Designing a nanobody against an MmcQ/YjbR family DNA-binding protein

The target is an MmcQ/YjbR family DNA-binding protein from Propionibacteriales.

Target sequence: MSDSAPSTTELIMDLLARVRRICHSLPEVTERGDDTIAFSVHGRGFAVFWPDWFSDPRPSVWCKAPPGVQEELIEADPERFFRPAWHSRFGWIGVRLEPPPAPDDWSELTAMLETAYRLVAPKKLTRQPPPRE

Starting nanobody, numbered sequentially along the chain: QVQLQESGGGLVQAGGSLRLSCTYSGQTFTILNLGWFRQAPGKERETVATIRVSDGSTQYADAVKGRFTISRDNAKDTVYLEMNSLKPEDTAVYYCASVARDSSDIFSRNWGQGTQVTVSS

A model of the two together, with the target as the first chain:
Amino acid sequence: MSDSAPSTTELIMDLLARVRRICHSLPEVTERGDDTIAFSVHGRGFAVFWPDWFSDPRPSVWCKAPPGVQEELIEADPERFFRPAWHSRFGWIGVRLEPPPAPDDWSELTAMLETAYRLVAPKKLTRQPPPRE
Amino acid sequence: QVQLQESGGGLVQAGGSLRLSCTYSGQTFTILNLGWFRQAPGKERETVATIRVSDGSTQYADAVKGRFTISRDNAKDTVYLEMNSLKPEDTAVYYCASVARDSSDIFSRNWGQGTQVTVSS
């Protein structure tokens, strides 16, 4: 790069801002953290933004996935999707955000985050239609 | 939140050895991963070594393989980094970190304050 435009830190902050907008468009989402940013609804976590991971410096989002979806995504695109280090029994999938996602990839991530939210949200919130994009 | 405290840093001559310690404590949590990282002046923080709690498996940066050993003492809630054959290139602030999951399936990474290691030629 770089780019003469954003530094690595600026890129990570832009990616986080996009993930924040998606998650906070969902009802009653809260966030916490200062290094990793965790998103939850009524105390149940559904996604975490990672600016980097130990041996992988690329930013990622980890989110809950329905049964079987994790393996399908990884087989289809192992450069974008991965198993977070210890967690197959937790039902989570990792999504790499470097290189930065194309618009279609952002749409896919948005749908994945909405699904993750619905897997953990209280029933009264999931009986309502999803928020518009 | 997990709280971490490093100790054991200092000044050592090249070829020497140090052992870093990191005690972890805090609120309700399940620790999933522990690790040591380092940051030299003007450089980005980099991974040195990690250990997975569930099976004890370890990973090391190429630059430290064969010289550094990460280990864990469950009884003392402590993770160690044994550093042998130290080189001036190992000079950095060393940080301990954990990844933990609470009962609400929320993950967090927590960092210690760091301990300085200086290796003189």

All structures and outcomes here come from a computational model and are predictions that no experiment has checked.

The first mutant is Phe107Tyr, in the nanobody's CDR3, where the phenylalanine rests against target Trp86. It is predicted to bind more weakly than the starting sequence, which stays as the parent. Tyrosine keeps the Trp86 contact, so the cost may lie in bringing a hydroxyl into a largely aromatic environment.

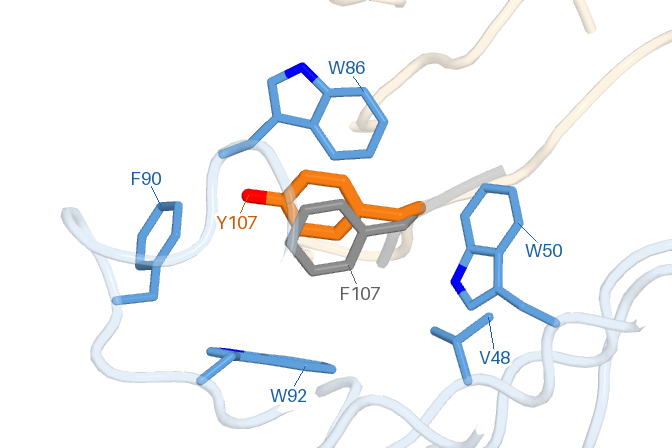
Phe107Tyr near target Trp86 and Trp92, with the old side chain in gray, the new one in orange and target residues in blue. Each close-up shows one of several predicted models, with close polar atoms joined by dashes; the text counts only contacts that most of the models share.

Arg109Ile replaces a CDR3 arginine that forms salt bridges with the target's Asp35 and Asp52, hydrogen-bonds to Thr36 through the backbone and lies against Trp50. The substitution is expected to reduce affinity greatly. The model finds no reliable binding mode, probably because a hydrocarbon side chain leaves the aspartates without a partner.

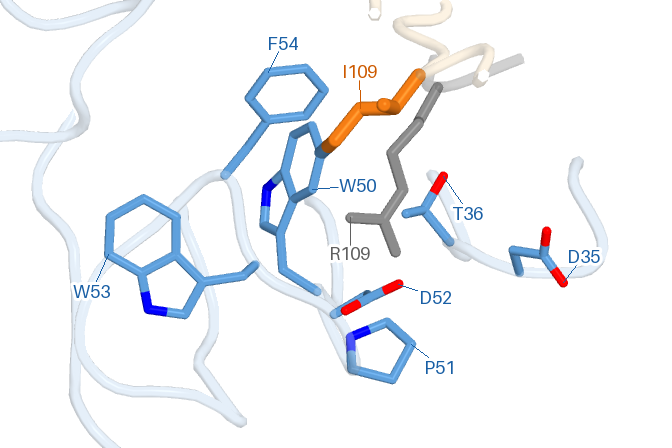
Arg109Ile with target Asp35, Thr36, Trp50 and Asp52.

Arg109Lys puts a different base in reach of the same target aspartates. Predicted affinity is essentially unchanged, and the parent sequence keeps arginine. Lysine pairs with Asp52, though not Asp35, and packs against the target's Thr36, Trp50 and Phe54. Other contacts rearrange, including a new salt bridge from nanobody Asp105 to target Lys64. A positive charge on a long stem seems to matter more than arginine's exact geometry.

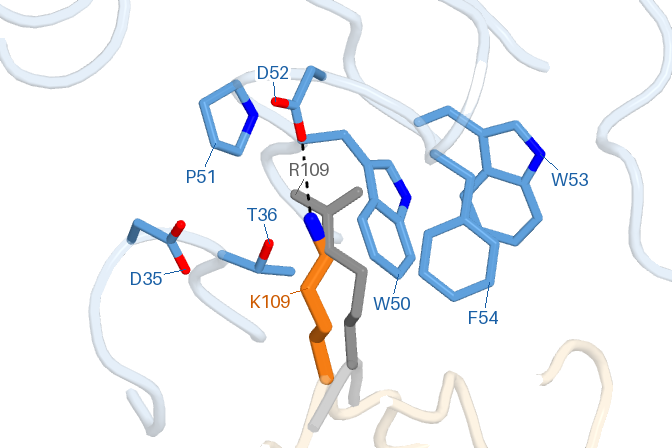
Arg109Lys with target Asp35, Trp50, Asp52 and Phe54.

Arg101Thr shortens a CDR3 residue that only grazes target Phe90. This mutant is predicted to bind more tightly and becomes the parent sequence. The threonine makes no consistent contact of its own, but nanobody Asp105 now meets target Trp92, Ile106 moves from target Gly45 to Ser40, and Gln59 hydrogen-bonds to target Ser55. The salt bridge from nanobody Asp102 to target Arg32 is lost. The benefit is probably indirect, through the way the loop settles.

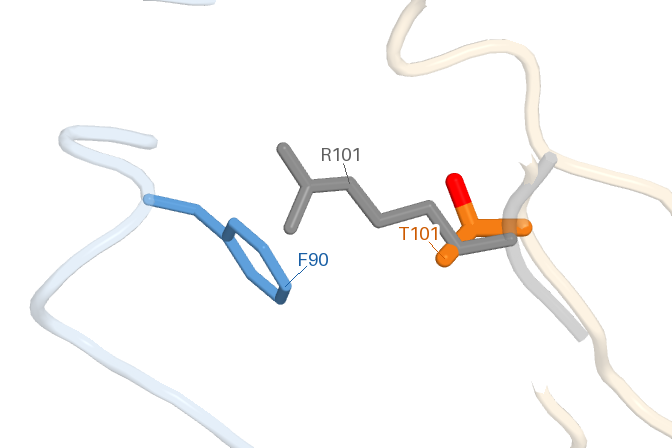
Arg101Thr beside target Phe90.

In CDR1, Leu34Trp enlarges a residue that has only marginal contact with target Phe54. The substitution is expected to reduce affinity. Tryptophan engages Phe54 no better, although nanobody Ile106 picks up target Arg32. This position usually faces the nanobody's core, where the extra bulk may strain the fold.

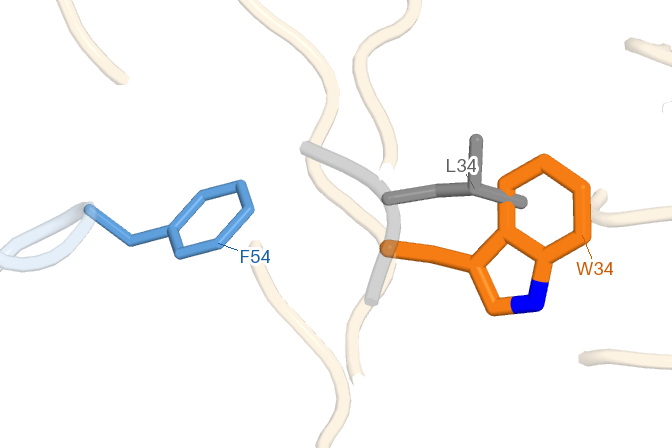
Leu34Trp beside target Phe54.

Val99Ala trims a CDR3 side chain that sits against the target's Trp50, Trp53 and Phe54. The mutant is predicted to bind much more tightly, and it takes over as the parent sequence. Alanine still touches the same rings, while nanobody Leu32 now reaches Trp53 and Arg109 reaches Phe54. Valine's branches were probably holding the surfaces slightly apart.

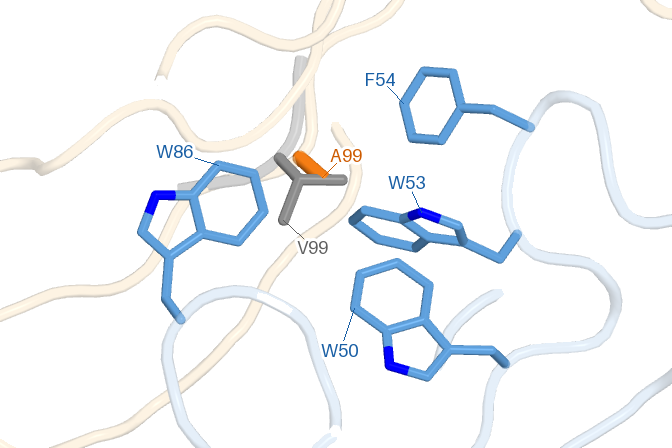
Val99Ala among target Trp50, Trp53, Phe54 and Trp86.

Arg109His alters the arginine that, in this parent, pairs with target Asp35 and Asp52 and leans on Phe54. A large reduction in affinity is expected, and no convincing complex emerges. Histidine is shorter and mostly uncharged at neutral pH, so it probably cannot serve the aspartates as arginine or lysine can.

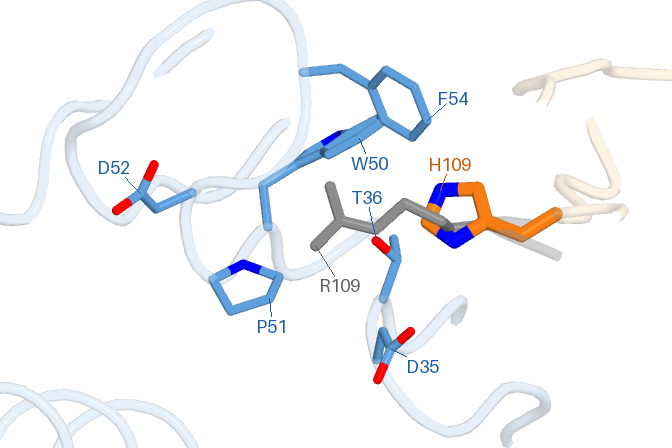
Arg109His with target Asp35, Asp52 and Phe54.

Leu32Gly removes a CDR1 side chain that contacts the target's Trp53, Trp62 and Trp86. Binding is predicted to stay about the same, and the leucine is retained. Glycine merely brushes Trp86, but nanobody Ala97, Ala99 and Arg109 gain contacts with target Phe54, Trp86 and Trp50, respectively. This repacking may offset whatever leucine was contributing.

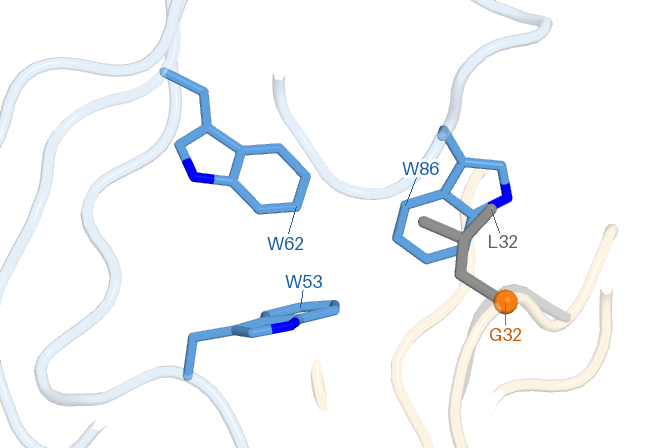
Leu32Gly with target Trp53, Trp62 and Trp86.

Ala99Ile adds bulk to the alanine lying against target Trp50, Trp53 and Phe54. This mutant is predicted to bind far more weakly. Isoleucine touches the same rings, but nanobody Leu32 and Asn33 lose Trp53, and Arg109 loses Phe54. With alanine ahead of both valine and isoleucine, a branched side chain here looks like a wedge that keeps its neighbors off the target.

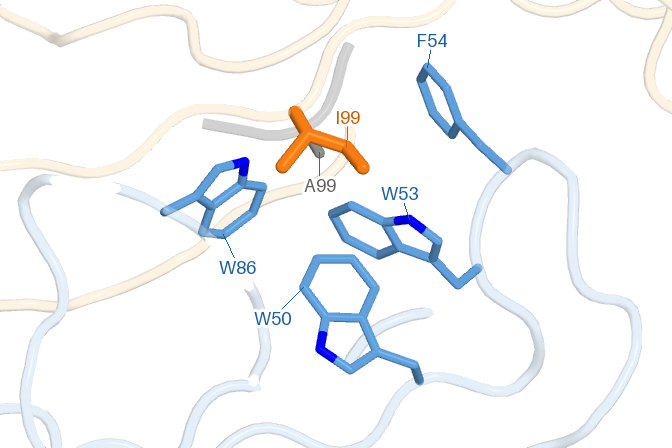
Ala99Ile among target Trp50, Trp53, Phe54 and Trp86.

Asp105Ser takes the charge off a CDR3 residue that rests on target Trp92. No appreciable change in affinity is expected, and the parent sequence keeps aspartate. Serine makes the same contact, which suggests that the carboxylate adds little.

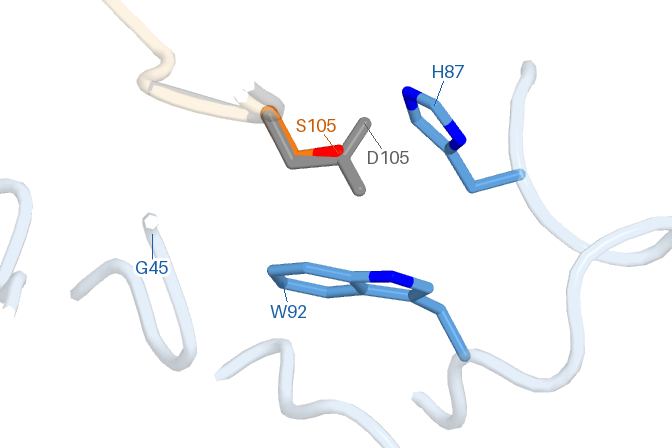
Asp105Ser near target Gly45, His87 and Trp92.

Arg109Asn places a short amide where arginine pairs with target Asp35 and Asp52 and touches Phe54. The mutant is predicted to bind much more weakly, and the model cannot place it with confidence. Asparagine can donate hydrogen bonds, but it lacks the charge and reach that this acidic site appears to need.

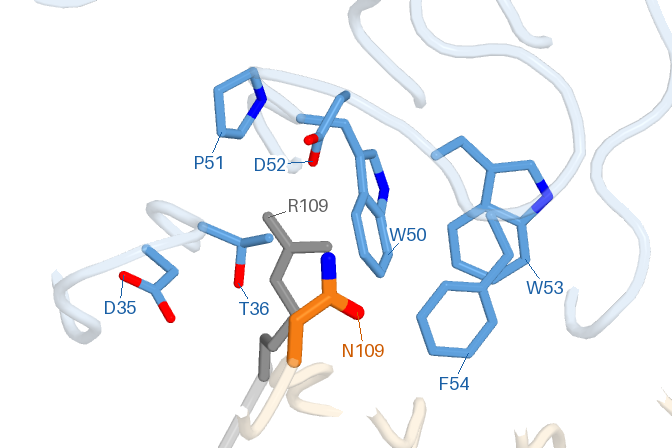
Arg109Asn with target Asp35, Asp52 and Phe54.

Gly35Gln adds a side chain at the end of CDR1, where glycine sits just within reach of target Phe54. It is expected to reduce affinity sharply, and no dependable binding mode is found. The glycine probably leaves room for the Phe54 ring, and glutamine would occupy that space.

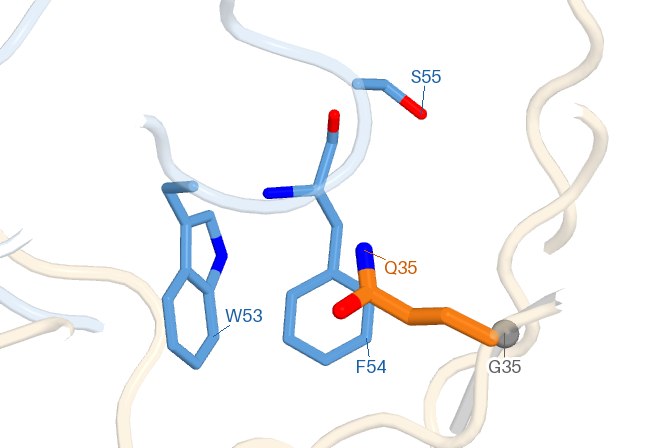
Gly35Gln, laid onto the parent's pose, with target Trp53, Phe54 and Ser55.

Leu32Phe puts an aromatic ring in place of the leucine touching target Trp53, Trp62 and Trp86. The substitution is expected to enhance affinity, and the mutant becomes the parent sequence. Phenylalanine keeps these contacts and extends to target Ala85. Nanobody Arg45 also forms a salt bridge with target Asp35, and Arg109 gains target Trp50 as Phe107 loses it. Since leucine did no better than glycine, it may take a broad, flat ring to profit from these tryptophans.

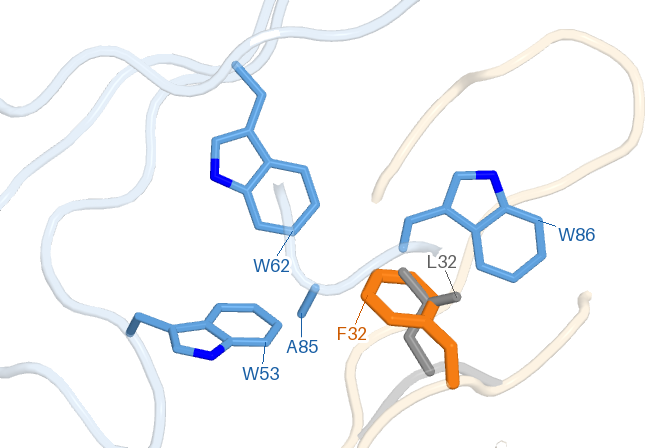
Leu32Phe with target Trp53, Trp62, Ala85 and Trp86.

Arg109Gln offers a longer amide in place of the arginine, which now lies on target Trp50 and Phe54 and hydrogen-bonds to the Asp52 backbone, besides pairing with Asp35 and Asp52. Much weaker binding is predicted. Glutamine still docks, touching Trp50 and hydrogen-bonding to target Thr36, but the salt bridges are gone, as are hydrogen bonds from nanobody Thr47 and Ser104 to the target backbone. Length and polarity apparently cannot stand in for charge.

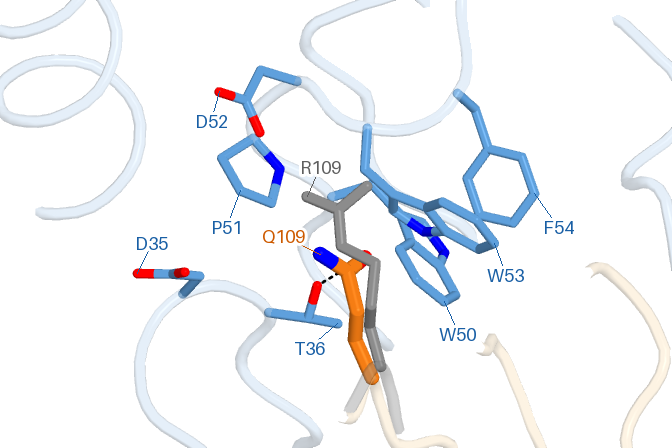
Arg109Gln with target Asp35, Thr36, Trp50 and Asp52.

Asn33Ser shortens a CDR1 residue that lies against target Trp53 and Phe54. This mutant is predicted to bind more weakly. Serine holds only Phe54, and nanobody Thr47 and Gln59 lose their hydrogen bonds to target Phe54 and Ser55, despite new ones elsewhere. The asparagine probably helps to seat this target loop.

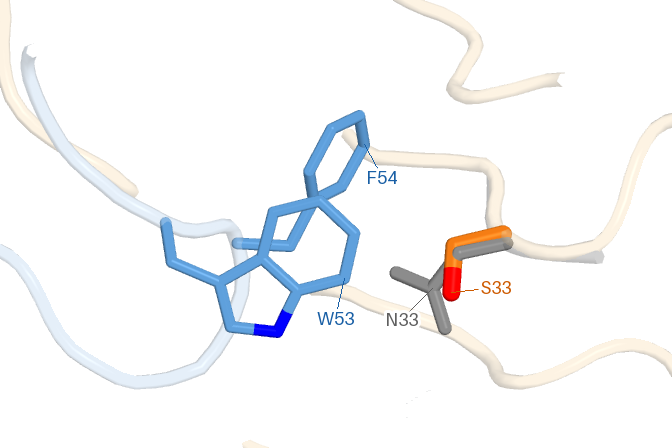
Asn33Ser with target Trp53 and Phe54.

Ser98Asp introduces a charge at a CDR3 position that scarcely meets target Phe54. The substitution is expected to reduce affinity severely, leaving no well-defined complex. So slight a contact does not explain this, though a poorly solvated carboxylate could disturb the base of the loop.

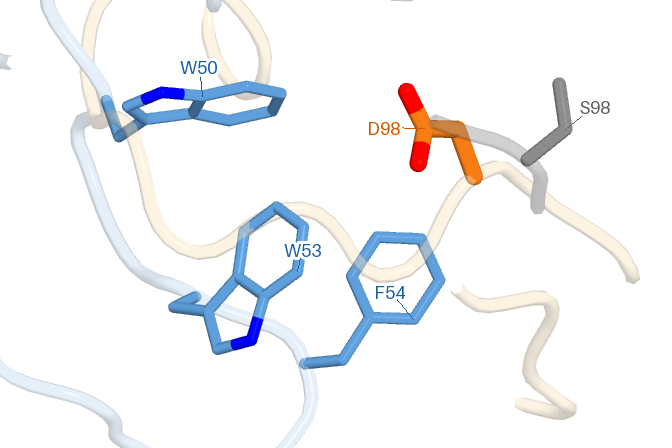
Ser98Asp, laid onto the parent's pose, with target Trp50, Trp53 and Phe54.

Thr30Ile makes a CDR1 residue that contacts target Trp86 larger and nonpolar. The mutant is predicted to bind far more weakly, with no trustworthy placement on the target. Isoleucine would ordinarily suit a tryptophan, so the contact gives no clear explanation. The threonine hydroxyl may help to shape CDR1.

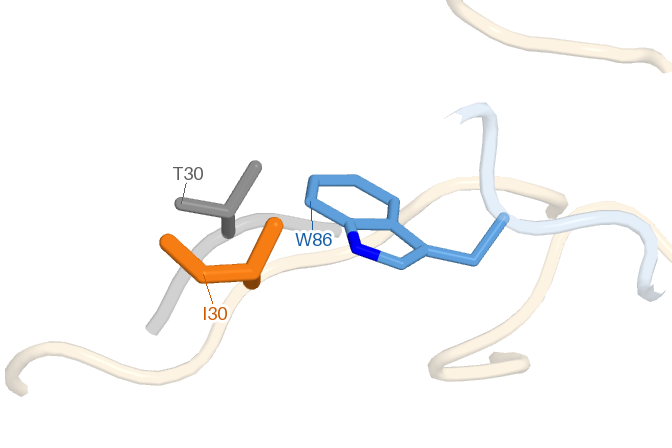
Thr30Ile, laid onto the parent's pose, beside target Trp86.

Thr50Ile makes the same exchange in CDR2, where threonine sits against target Phe54. A large loss of affinity is expected. The nanobody shifts on the target, and isoleucine finds no lasting contact. Nanobody Ala97 loses target Phe54, Ala99 loses target Trp50, and Arg109 gives up its hydrogen bond to the Asp52 backbone. The space around Phe54 is probably too tight for the larger side chain.

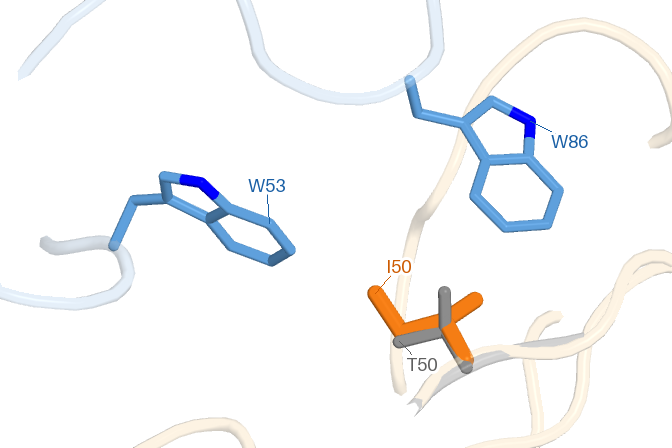
Thr50Ile, with the parent laid onto the new pose, near target Trp53 and Trp86.

The best design combines Arg101Thr, Val99Ala and Leu32Phe. It is predicted to bind much more tightly than the starting nanobody, with a confidently modelled interface.

Final sequence: QVQLQESGGGLVQAGGSLRLSCTYSGQTFTIFNLGWFRQAPGKERETVATIRVSDGSTQYADAVKGRFTISRDNAKDTVYLEMNSLKPEDTAVYYCASAATDSSDIFSRNWGQGTQVTVSS

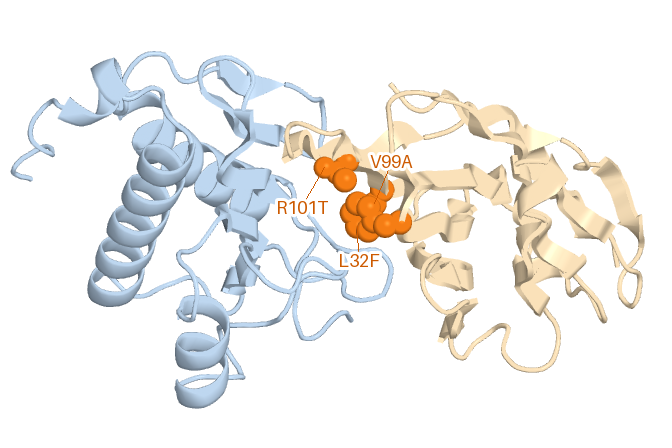
The final complex, with the target in pale blue, the nanobody in pale orange and the side chains that differ from the start as orange spheres.

The predictions favor a binder that fits closely around the target's exposed aromatic residues and brings a positive charge to Asp35 and Asp52. That charge belongs at nanobody position 109, as arginine or, in the one background tested, lysine. Isoleucine, histidine, asparagine and glutamine there are all expected to reduce affinity greatly. In the final model, nanobody Arg45 and Trp111 also engage Asp35.

Around target Phe54 and its neighbors Trp50 and Trp53, the predictions favor leaving room: alanine at nanobody position 99, glycine at 35 and threonine at 50. Smaller is not always better, since Asn33 is preferred to serine. The target's Trp62 and Trp86 suit aromatic partners, with phenylalanine favored over leucine at nanobody position 32 and over tyrosine at 107.

Threonine is preferred to arginine at nanobody position 101, while 105 accepts either aspartate or serine. Little direct contact does not make a position free to change, and the predictions argue against tryptophan at 34 and aspartate at 98. They also argue against adding hydrophobic bulk simply because an aromatic ring is nearby, as isoleucine at 30, 50 or 99 is expected to weaken binding greatly.